# Side-chain substitutions in an antibody against a tail fiber assembly protein

The site on this Yersiniaceae tail fiber assembly protein poses a problem of mixed chemistry. Its largely helical surface sets leucines and tyrosines among glutamates and lysine, so an antibody Fv must cover nonpolar carbon while leaving charged groups either hydrated or paired.

Target: MYQRALAGDYGVVSVCPDDGNYYEWDCSGWVLARTHAELEQEADEYKKANLLTLAAEAIAPLQDAVDLAIATDSEKELITAWKKYRVLLMKIDIAQSPDIIWPVVPE

Starting Fv: VH: QVQLVQSGAEVKKPGSSVKVSCKASGYTSTYLAINWVRQAPGQGLEWMGWIYPDEGIAYYNPKFKGRVTITADKSTSTAYMELSSLRSEDTAVYYCARQGEYGALGYWGQGTTVTVSS VL: DIVMTQSPDSLAVSLGERATINCRSSQSLEGSLGSNYLEWYQQKPGQPPKLLIYKASNRASGVPDRFSGSGSGTDFTLTISSLQAEDVAVYYCFHKRSFPETFGGGTKVEIK

Backbone model:
Amino acid sequence: MYQRALAGDYGVVSVCPDDGNYYEWDCSGWVLARTHAELEQEADEYKKANLLTLAAEAIAPLQDAVDLAIATDSEKELITAWKKYRVLLMKIDIAQSPDIIWPVVPE
Amino acid sequence: QVQLVQSGAEVKKPGSSVKVSCKASGYTSTYLAINWVRQAPGQGLEWMGWIYPDEGIAYYNPKFKGRVTITADKSTSTAYMELSSLRSEDTAVYYCARQGEYGALGYWGQGTTVTVSS
Amino acid sequence: DIVMTQSPDSLAVSLGERATINCRSSQSLEGSLGSNYLEWYQQKPGQPPKLLIYKASNRASGVPDRFSGSGSGTDFTLTISSLQAEDVAVYYCFHKRSFPETFGGGTKVEIK
């Protein structure tokens, strides 16, 4: 939106841009500090971590049943779905926030 | 500019249930979690769980072991916390909080006082 | 569960002096990428909590420069470099490293 002044040492941006981005004053003009996308990226990092934890907790008892050879066919299908979900979560590139497509939750 | 407005205070008898609502307004993203936190009189903060409204997934503090249910209605931007089998020690202020731009609890509701008395 | 222990339970500090609040976790809060999943919240009487610090040392938007967070692993500190009257509150640390997420017991800060 705004750009710094062409007068060398002097900023020309007299009003902080109101475009949802985070700006700082560097003694000569407003400088973009963090984009709206970068601010949302931190929230998406937490979401990825939360969903990975949830997936790990869903998998653990199912994996125990499989390891003990007492898993039902339904449990075998469910653990496969949760493992696929976890793999898709691990592949998420947080740098693409906010354009992340979150995988569908099993069940 | 995000605002969270909670339902009003409640007085309940032991053994009953309470359902507290939390309506979000302003710039609101449903892909971010709504958390529930409570505070008994004179006590500290206690995390109860969260929900991601888009996914419909909730996660609960095991301390509440099946007594708490957290839900969301995306069409009204409202989250709910229901606590069942109420006991006197459930007397507290109940807060909803939404993850902010940093993934931390940046936006808080005003709190809902729930009093459980015989 | 990760246990969060705050010290002191209460603290009386003269206006303009430094207040130091400590938080210790029973397990490391450091993730694989080096971030420490520790937050600080301020709660004034009759009000909901307010976020001060996220990821141990990052000041949230609108939080005055006198508030700073430091530490890593299991030992964390919130510092108020020059206590103001409006800083009278209870301060809580909170971790998001694993579930359940837990608060510390709180530290009450008062004017001496």

All structures and binding outcomes described here come from computational prediction, and none has been measured. Numbering runs sequentially along each chain, without an antibody scheme. Binder residues are labelled heavy or light, and all others belong to the target.

## The heavy CDR-H3 loop and the light-chain flank

Round 1 combines heavy I57V, heavy E101Y and light K96S, and the variant ranks better than the start. Heavy V57 keeps the isoleucine's contacts with target L54 and V105 and adds L51. Heavy Y101 still lies against target L39 and also reaches Y22, while light S96 stays against target Y46. Removing a carboxylate from beside a leucine plausibly helps, but the Fv also moves, and no single substitution can take the credit. All three are carried forward.

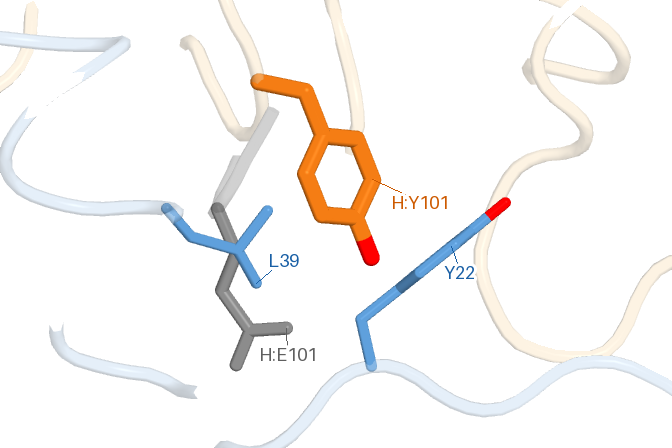
Heavy E101Y beside target Y22 and L39, with the old binder laid onto the new pose, the old side chain in gray, the new one in orange and target residues in blue. Only one of the repeated predictions is pictured each time, with dashes for its possible hydrogen bonds; a bond that most other predictions lack is treated as absent in the text.

Round 2 introduces heavy Y101L, heavy Y102Q and light F99Y, and predicted affinity is lower. Heavy L101 keeps target L39 and forms a backbone hydrogen bond with A43, but gives up Y22. The glutamine only grazes target E42 and Y46, where the ring of heavy Y102 rested. Light Y99 adds a hydrogen bond to target N50. Lost packing may outweigh the new polar contacts, and the set is dropped.

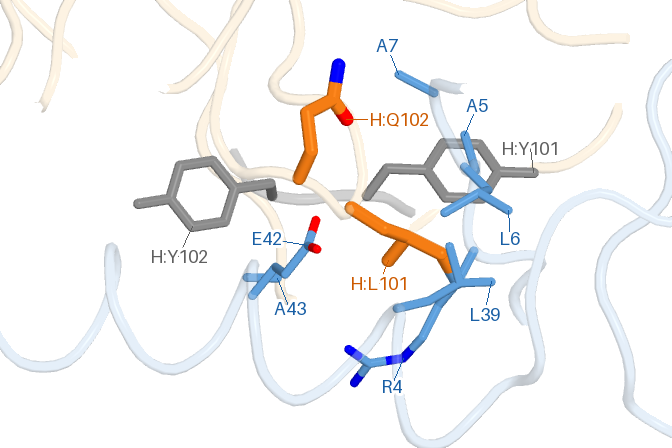
Heavy Y101L and Y102Q, with target residues including L39, E42 and A43.

In round 3, heavy Y102H is predicted to be neutral. The smaller, more polar ring loses the tyrosine's packing on target E42 and Y46 and merely brushes E42. As the Fv resettles, heavy Y101 gains target H36 and A43, and light Y37 meets target Y46, which may compensate. The tyrosine stays.

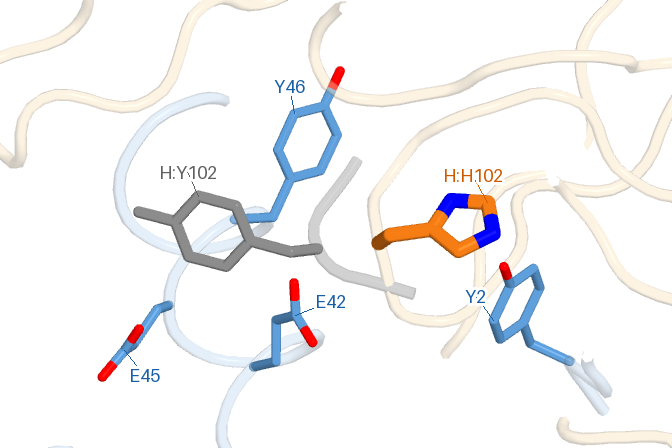
Heavy Y102H near target E42, E45 and Y46.

Heavy Y102P, in round 4, ranks level with the best design so far and is not kept. Proline trades the tyrosine's firm contacts for glancing ones with target Y22, L39, E42, A43 and Y46, while light K55 gains a salt bridge to target E45. Together with the histidine result, this suggests that tyrosine brings little net benefit here.

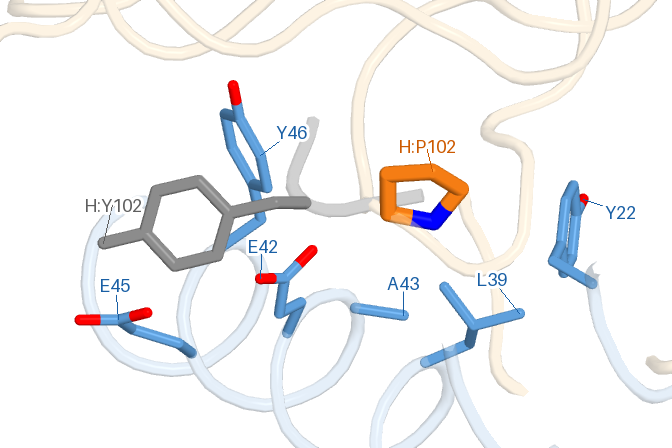
Heavy Y102P among target Y22, L39, E42, A43, E45 and Y46.

Round 5 tests heavy Y101V, which leaves predicted affinity about the same. Valine holds the contact with target L39 but loses Y22. At this stage a small nonpolar group against the leucine appears sufficient, although heavy Y101 remains in the design.

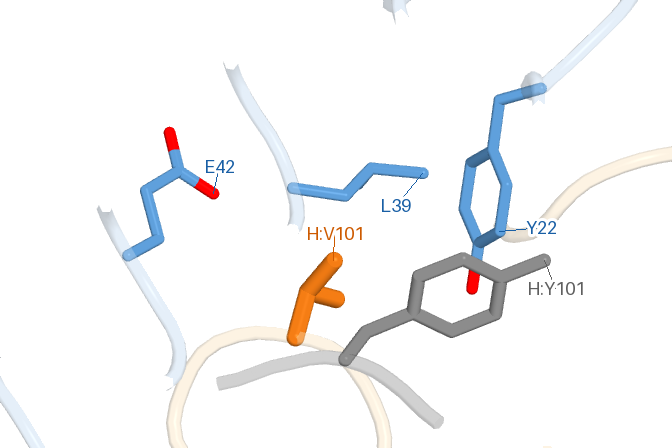
Heavy Y101V with target Y22, L39 and E42.

Round 6 brings together heavy L32I, Y101S and G103D, and the variant ranks far worse. Beforehand, heavy Y101 covers target Y22 and L39, while heavy L32 and G103 lie just within reach of target A43 and Y46, respectively. The variant cannot be placed reliably on the target, so its contacts are unknown. Lost nonpolar surface or added negative charge near an acidic helix could contribute. None of the substitutions is retained.

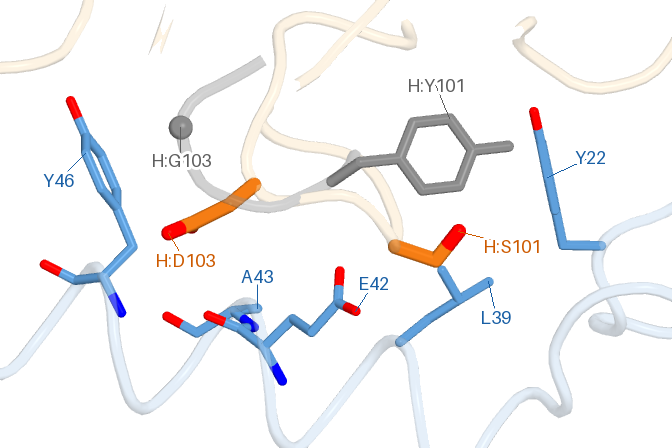
Heavy Y101S and G103D, laid onto the earlier design's pose, near target Y22, L39, E42, A43 and Y46.

Light S61N, in CDR-L2, makes little difference to the ranking in round 7. Asparagine rests on target Y22 as serine does and adds a hydrogen bond to the backbone of Y23. Such a bond may do little more than replace one to water, and the serine stays.

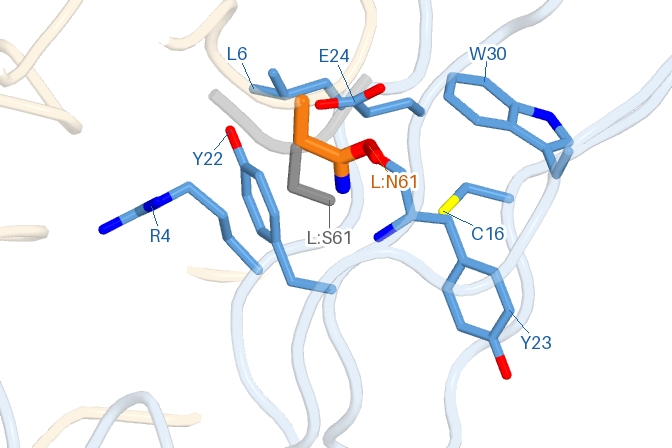
Light S61N, with target residues including Y22, Y23 and E24.

In round 8, heavy Y102F outperforms the best design so far in silico and is adopted. Phenylalanine lies against target E42 and Y46 just as tyrosine does. The surroundings of target Y46 rearrange: light Y37 moves against it, and light S96 replaces light E101 as its hydrogen-bond partner. One inference is that the ring is useful, but the hydroxyl of heavy Y102 offsets that benefit through the cost of shedding water.

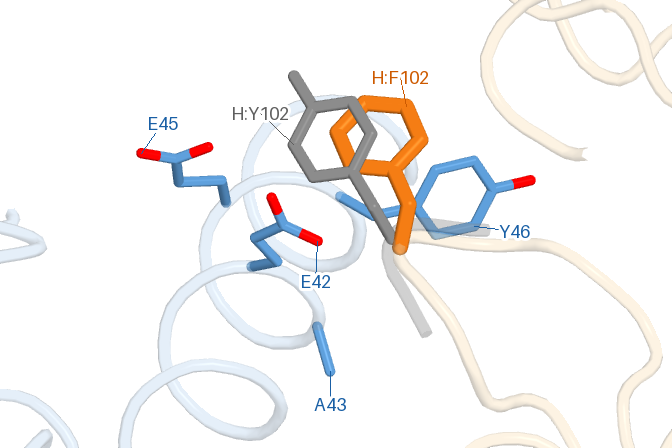
Heavy Y102F beside target E42, A43, E45 and Y46.

Heavy G103S is predicted to be deleterious in round 9. Serine presses against target Y46, which glycine scarcely reaches, but light S96 loses its hydrogen bond to that tyrosine, and light F99 leaves target L54 and E57. Even a small side chain may crowd this spot or alter the loop's shape, so glycine is kept.

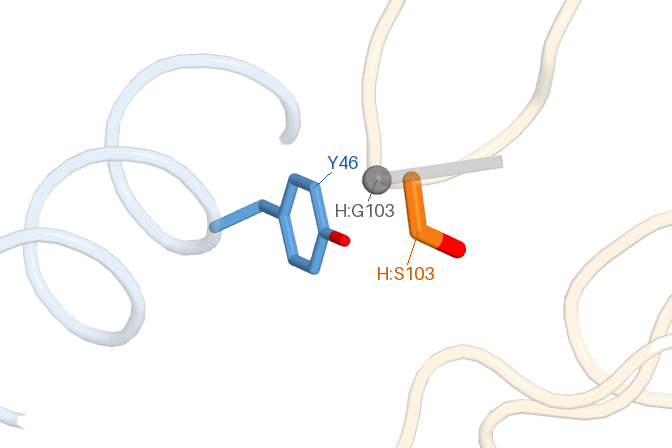
Heavy G103S next to target Y46.

## Heavy CDR-H2 and light CDR-L3 along the helix

Round 10 tests heavy Y52D, and predicted affinity is much lower. The tyrosine lies across target K47 and L51 and hydrogen-bonds to N50. With aspartate, no dependable arrangement of the complex emerges. A carboxylate could in principle pair with the lysine, but it probably cannot replace the ring's reach and broad surface. Heavy Y52 is retained.

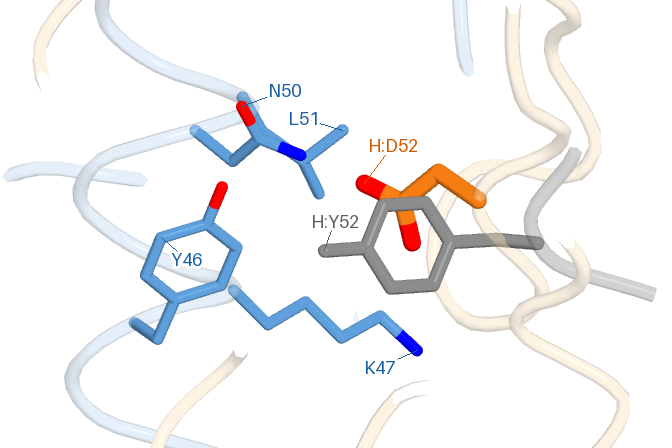
Heavy Y52D, laid onto the earlier design's pose, with target Y46, K47, N50 and L51.

With heavy Y59L in round 11, predicted affinity is higher, and the substitution is carried forward. Leucine gives up the tyrosine's hydrogen bond to target E57, keeps contact with L54 and E57, and adds T53. A branched aliphatic group seems to suit the carbon exposed on this stretch of helix. The Fv also repositions, bringing heavy Y31 against target K47 and W102, with a hydrogen bond to the latter, while heavy F102 leaves target Y46. Part of the gain may therefore arise at a distance.

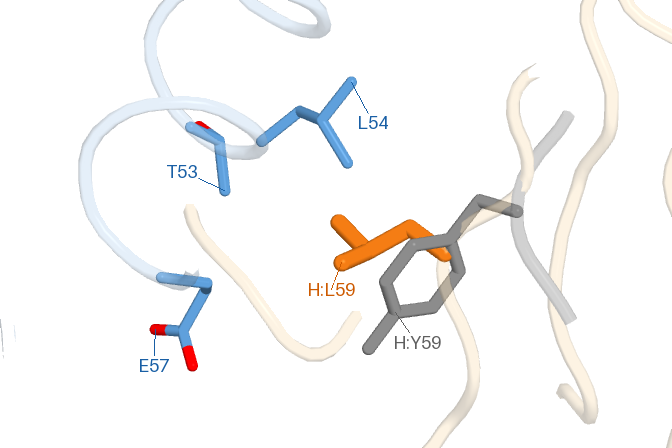
Heavy Y59L against target T53, L54 and E57.

Heavy L59K underperforms in silico in round 12, and the leucine stays. Lysine keeps only target L54, losing T53 and E57, and forms no salt bridge with that glutamate. Heavy Y31 also loses the contacts it gained in the previous round. The position appears to reward nonpolar fit more than opposite charge.

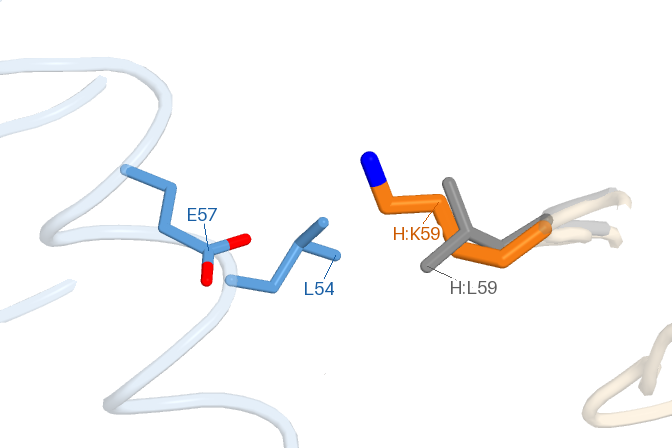
Heavy L59K with target L54 and E57, the old binder laid onto the new pose.

Round 13 makes the substitution light F99L, which is predicted to be beneficial and joins the design. Phenylalanine touches target T53 and E57, whereas leucine touches only E57, so the local contacts do not explain the gain. Elsewhere, light S35 acquires a hydrogen bond to target E45 and light Y37 reaches target A49. The smaller residue may let CDR-L1 settle more closely.

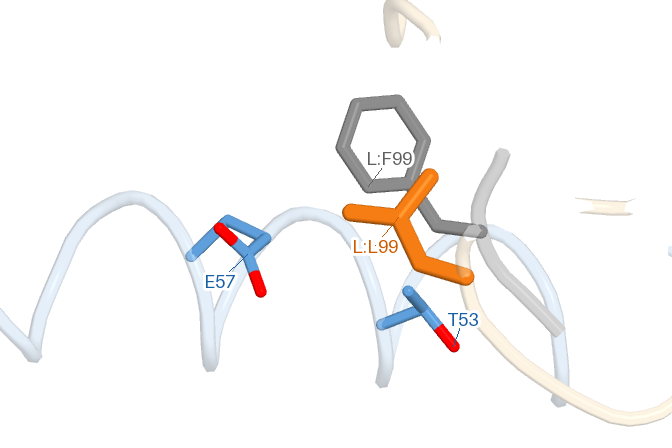
Light F99L beside target T53 and E57.

Round 14 restores three starting residues through heavy V57I, heavy F102Y and light L99F, and the result ranks far worse. Heavy I57 adds target L51, heavy Y102 exchanges target L39 for Y46, and light F99 sits on target T53 instead of E57. The hydrogen bonds from heavy Y31 to target W102 and from light S35 to target E45 disappear. The outcome agrees with rounds 8 and 13 but leaves the role of heavy position 57 unresolved. The reversions are discarded.

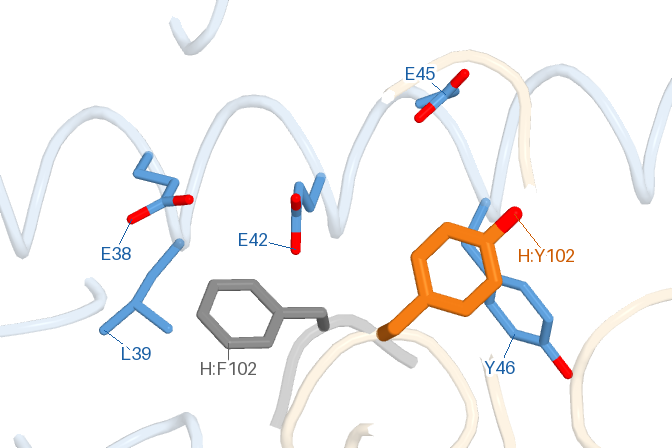
Heavy F102Y among target E38, L39, E42, E45 and Y46.

## Heavy CDR-H3 and the CDR1 loops

In round 15, heavy G100K is predicted to be strongly deleterious and is not kept. Glycine skims the target loop at D9, Y10 and G11. Lysine finds no lasting partner, despite the nearby aspartate, and the displaced Fv again loses the hydrogen bonds to target W102 and E45. There is probably too little room for a long side chain.

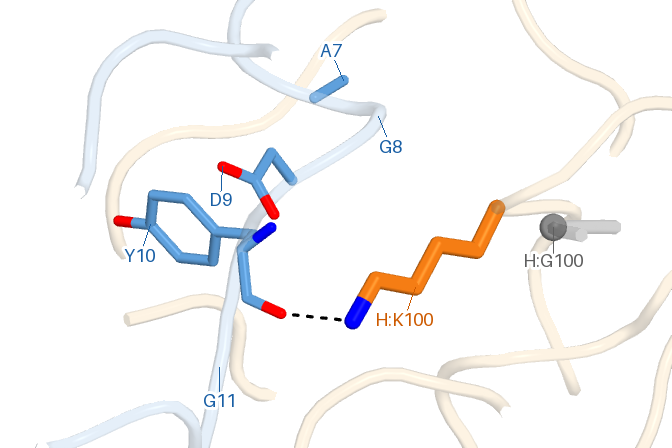
Heavy G100K alongside target A7, G8, D9, Y10 and G11.

Heavy F102L underperforms by a wide margin in silico in round 16. Phenylalanine spans target L39 and E42, but leucine reaches only L39. Light K55 loses its salt bridge to target E42, and light L33 and S35 part from target E45. Hydrophobicity alone seems insufficient: in this arrangement the flat ring may help hold the light chain against the glutamates. Phenylalanine remains.

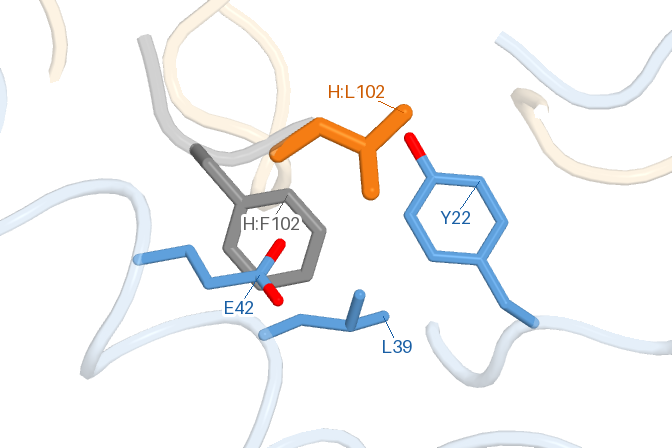
Heavy F102L with target Y22, L39 and E42, the old binder laid onto the new pose.

Round 17 combines heavy Y27T, heavy L32I and light L33M, giving much lower predicted affinity. Threonine loses the faint contact of heavy Y27 with target A7. Heavy L32 rests on target D9 and Y10, whereas isoleucine only brushes A43. Light M33 keeps target E45 but loses I94, and heavy Y31 no longer lies against target W102. Heavy L32I also features in round 6, which casts suspicion on it, but it is never tested alone. The set is dropped.

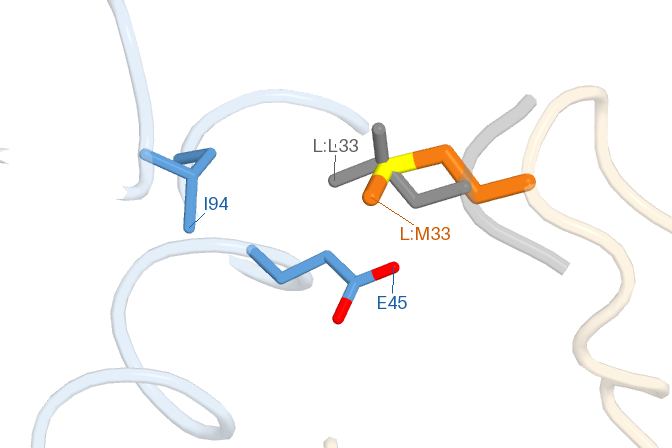
Light L33M near target E45 and I94.

## The interface as a whole

The best design overall comes from round 13 and carries heavy I57V, Y59L, E101Y and Y102F with light K96S and F99L. It ranks far better than the start, and its interface is predicted with confidence.

Final Fv: VH: QVQLVQSGAEVKKPGSSVKVSCKASGYTSTYLAINWVRQAPGQGLEWMGWIYPDEGVALYNPKFKGRVTITADKSTSTAYMELSSLRSEDTAVYYCARQGYFGALGYWGQGTTVTVSS VL: DIVMTQSPDSLAVSLGERATINCRSSQSLEGSLGSNYLEWYQQKPGQPPKLLIYKASNRASGVPDRFSGSGSGTDFTLTISSLQAEDVAVYYCFHSRSLPETFGGGTKVEIK

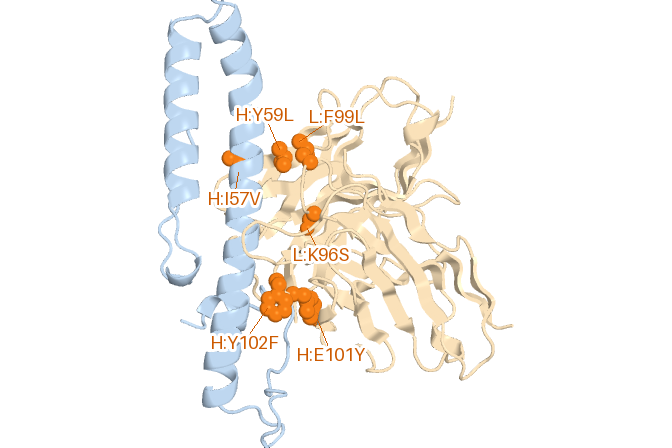
The final complex, with the target in pale blue, the binder in pale orange and side chains that differ from the start as orange spheres.

The predictions favor aromatic rings at the center of this site. Heavy Y52 engages target K47 and N50, and heavy F102, without a hydroxyl, covers target L39 and E42. Heavy Y31, though never varied, hydrogen-bonds to target R4, D44 and W102. Toward target T53, L54 and E57, leucine is preferred over the starting aromatics at heavy 59 and light 99, with heavy V57 covering target L54 and V105 nearby.

In the final model, polar partners meet the target's acids: heavy R98 pairs with target D9, light K55 with target E42, and light S35 with target E45. Heavy L32 and Y101 lie along the target loop from D9 to G11, although valine is tolerated at heavy 101 in an earlier arrangement.

The predictions also favor keeping glycine at heavy 100 and 103. They argue against aspartate at heavy 52, leucine at heavy 102, and lysine at heavy 59 or 100. At the positions tested, a close fit appears to count for more than an extra hydrogen bond or a charge placed near its opposite.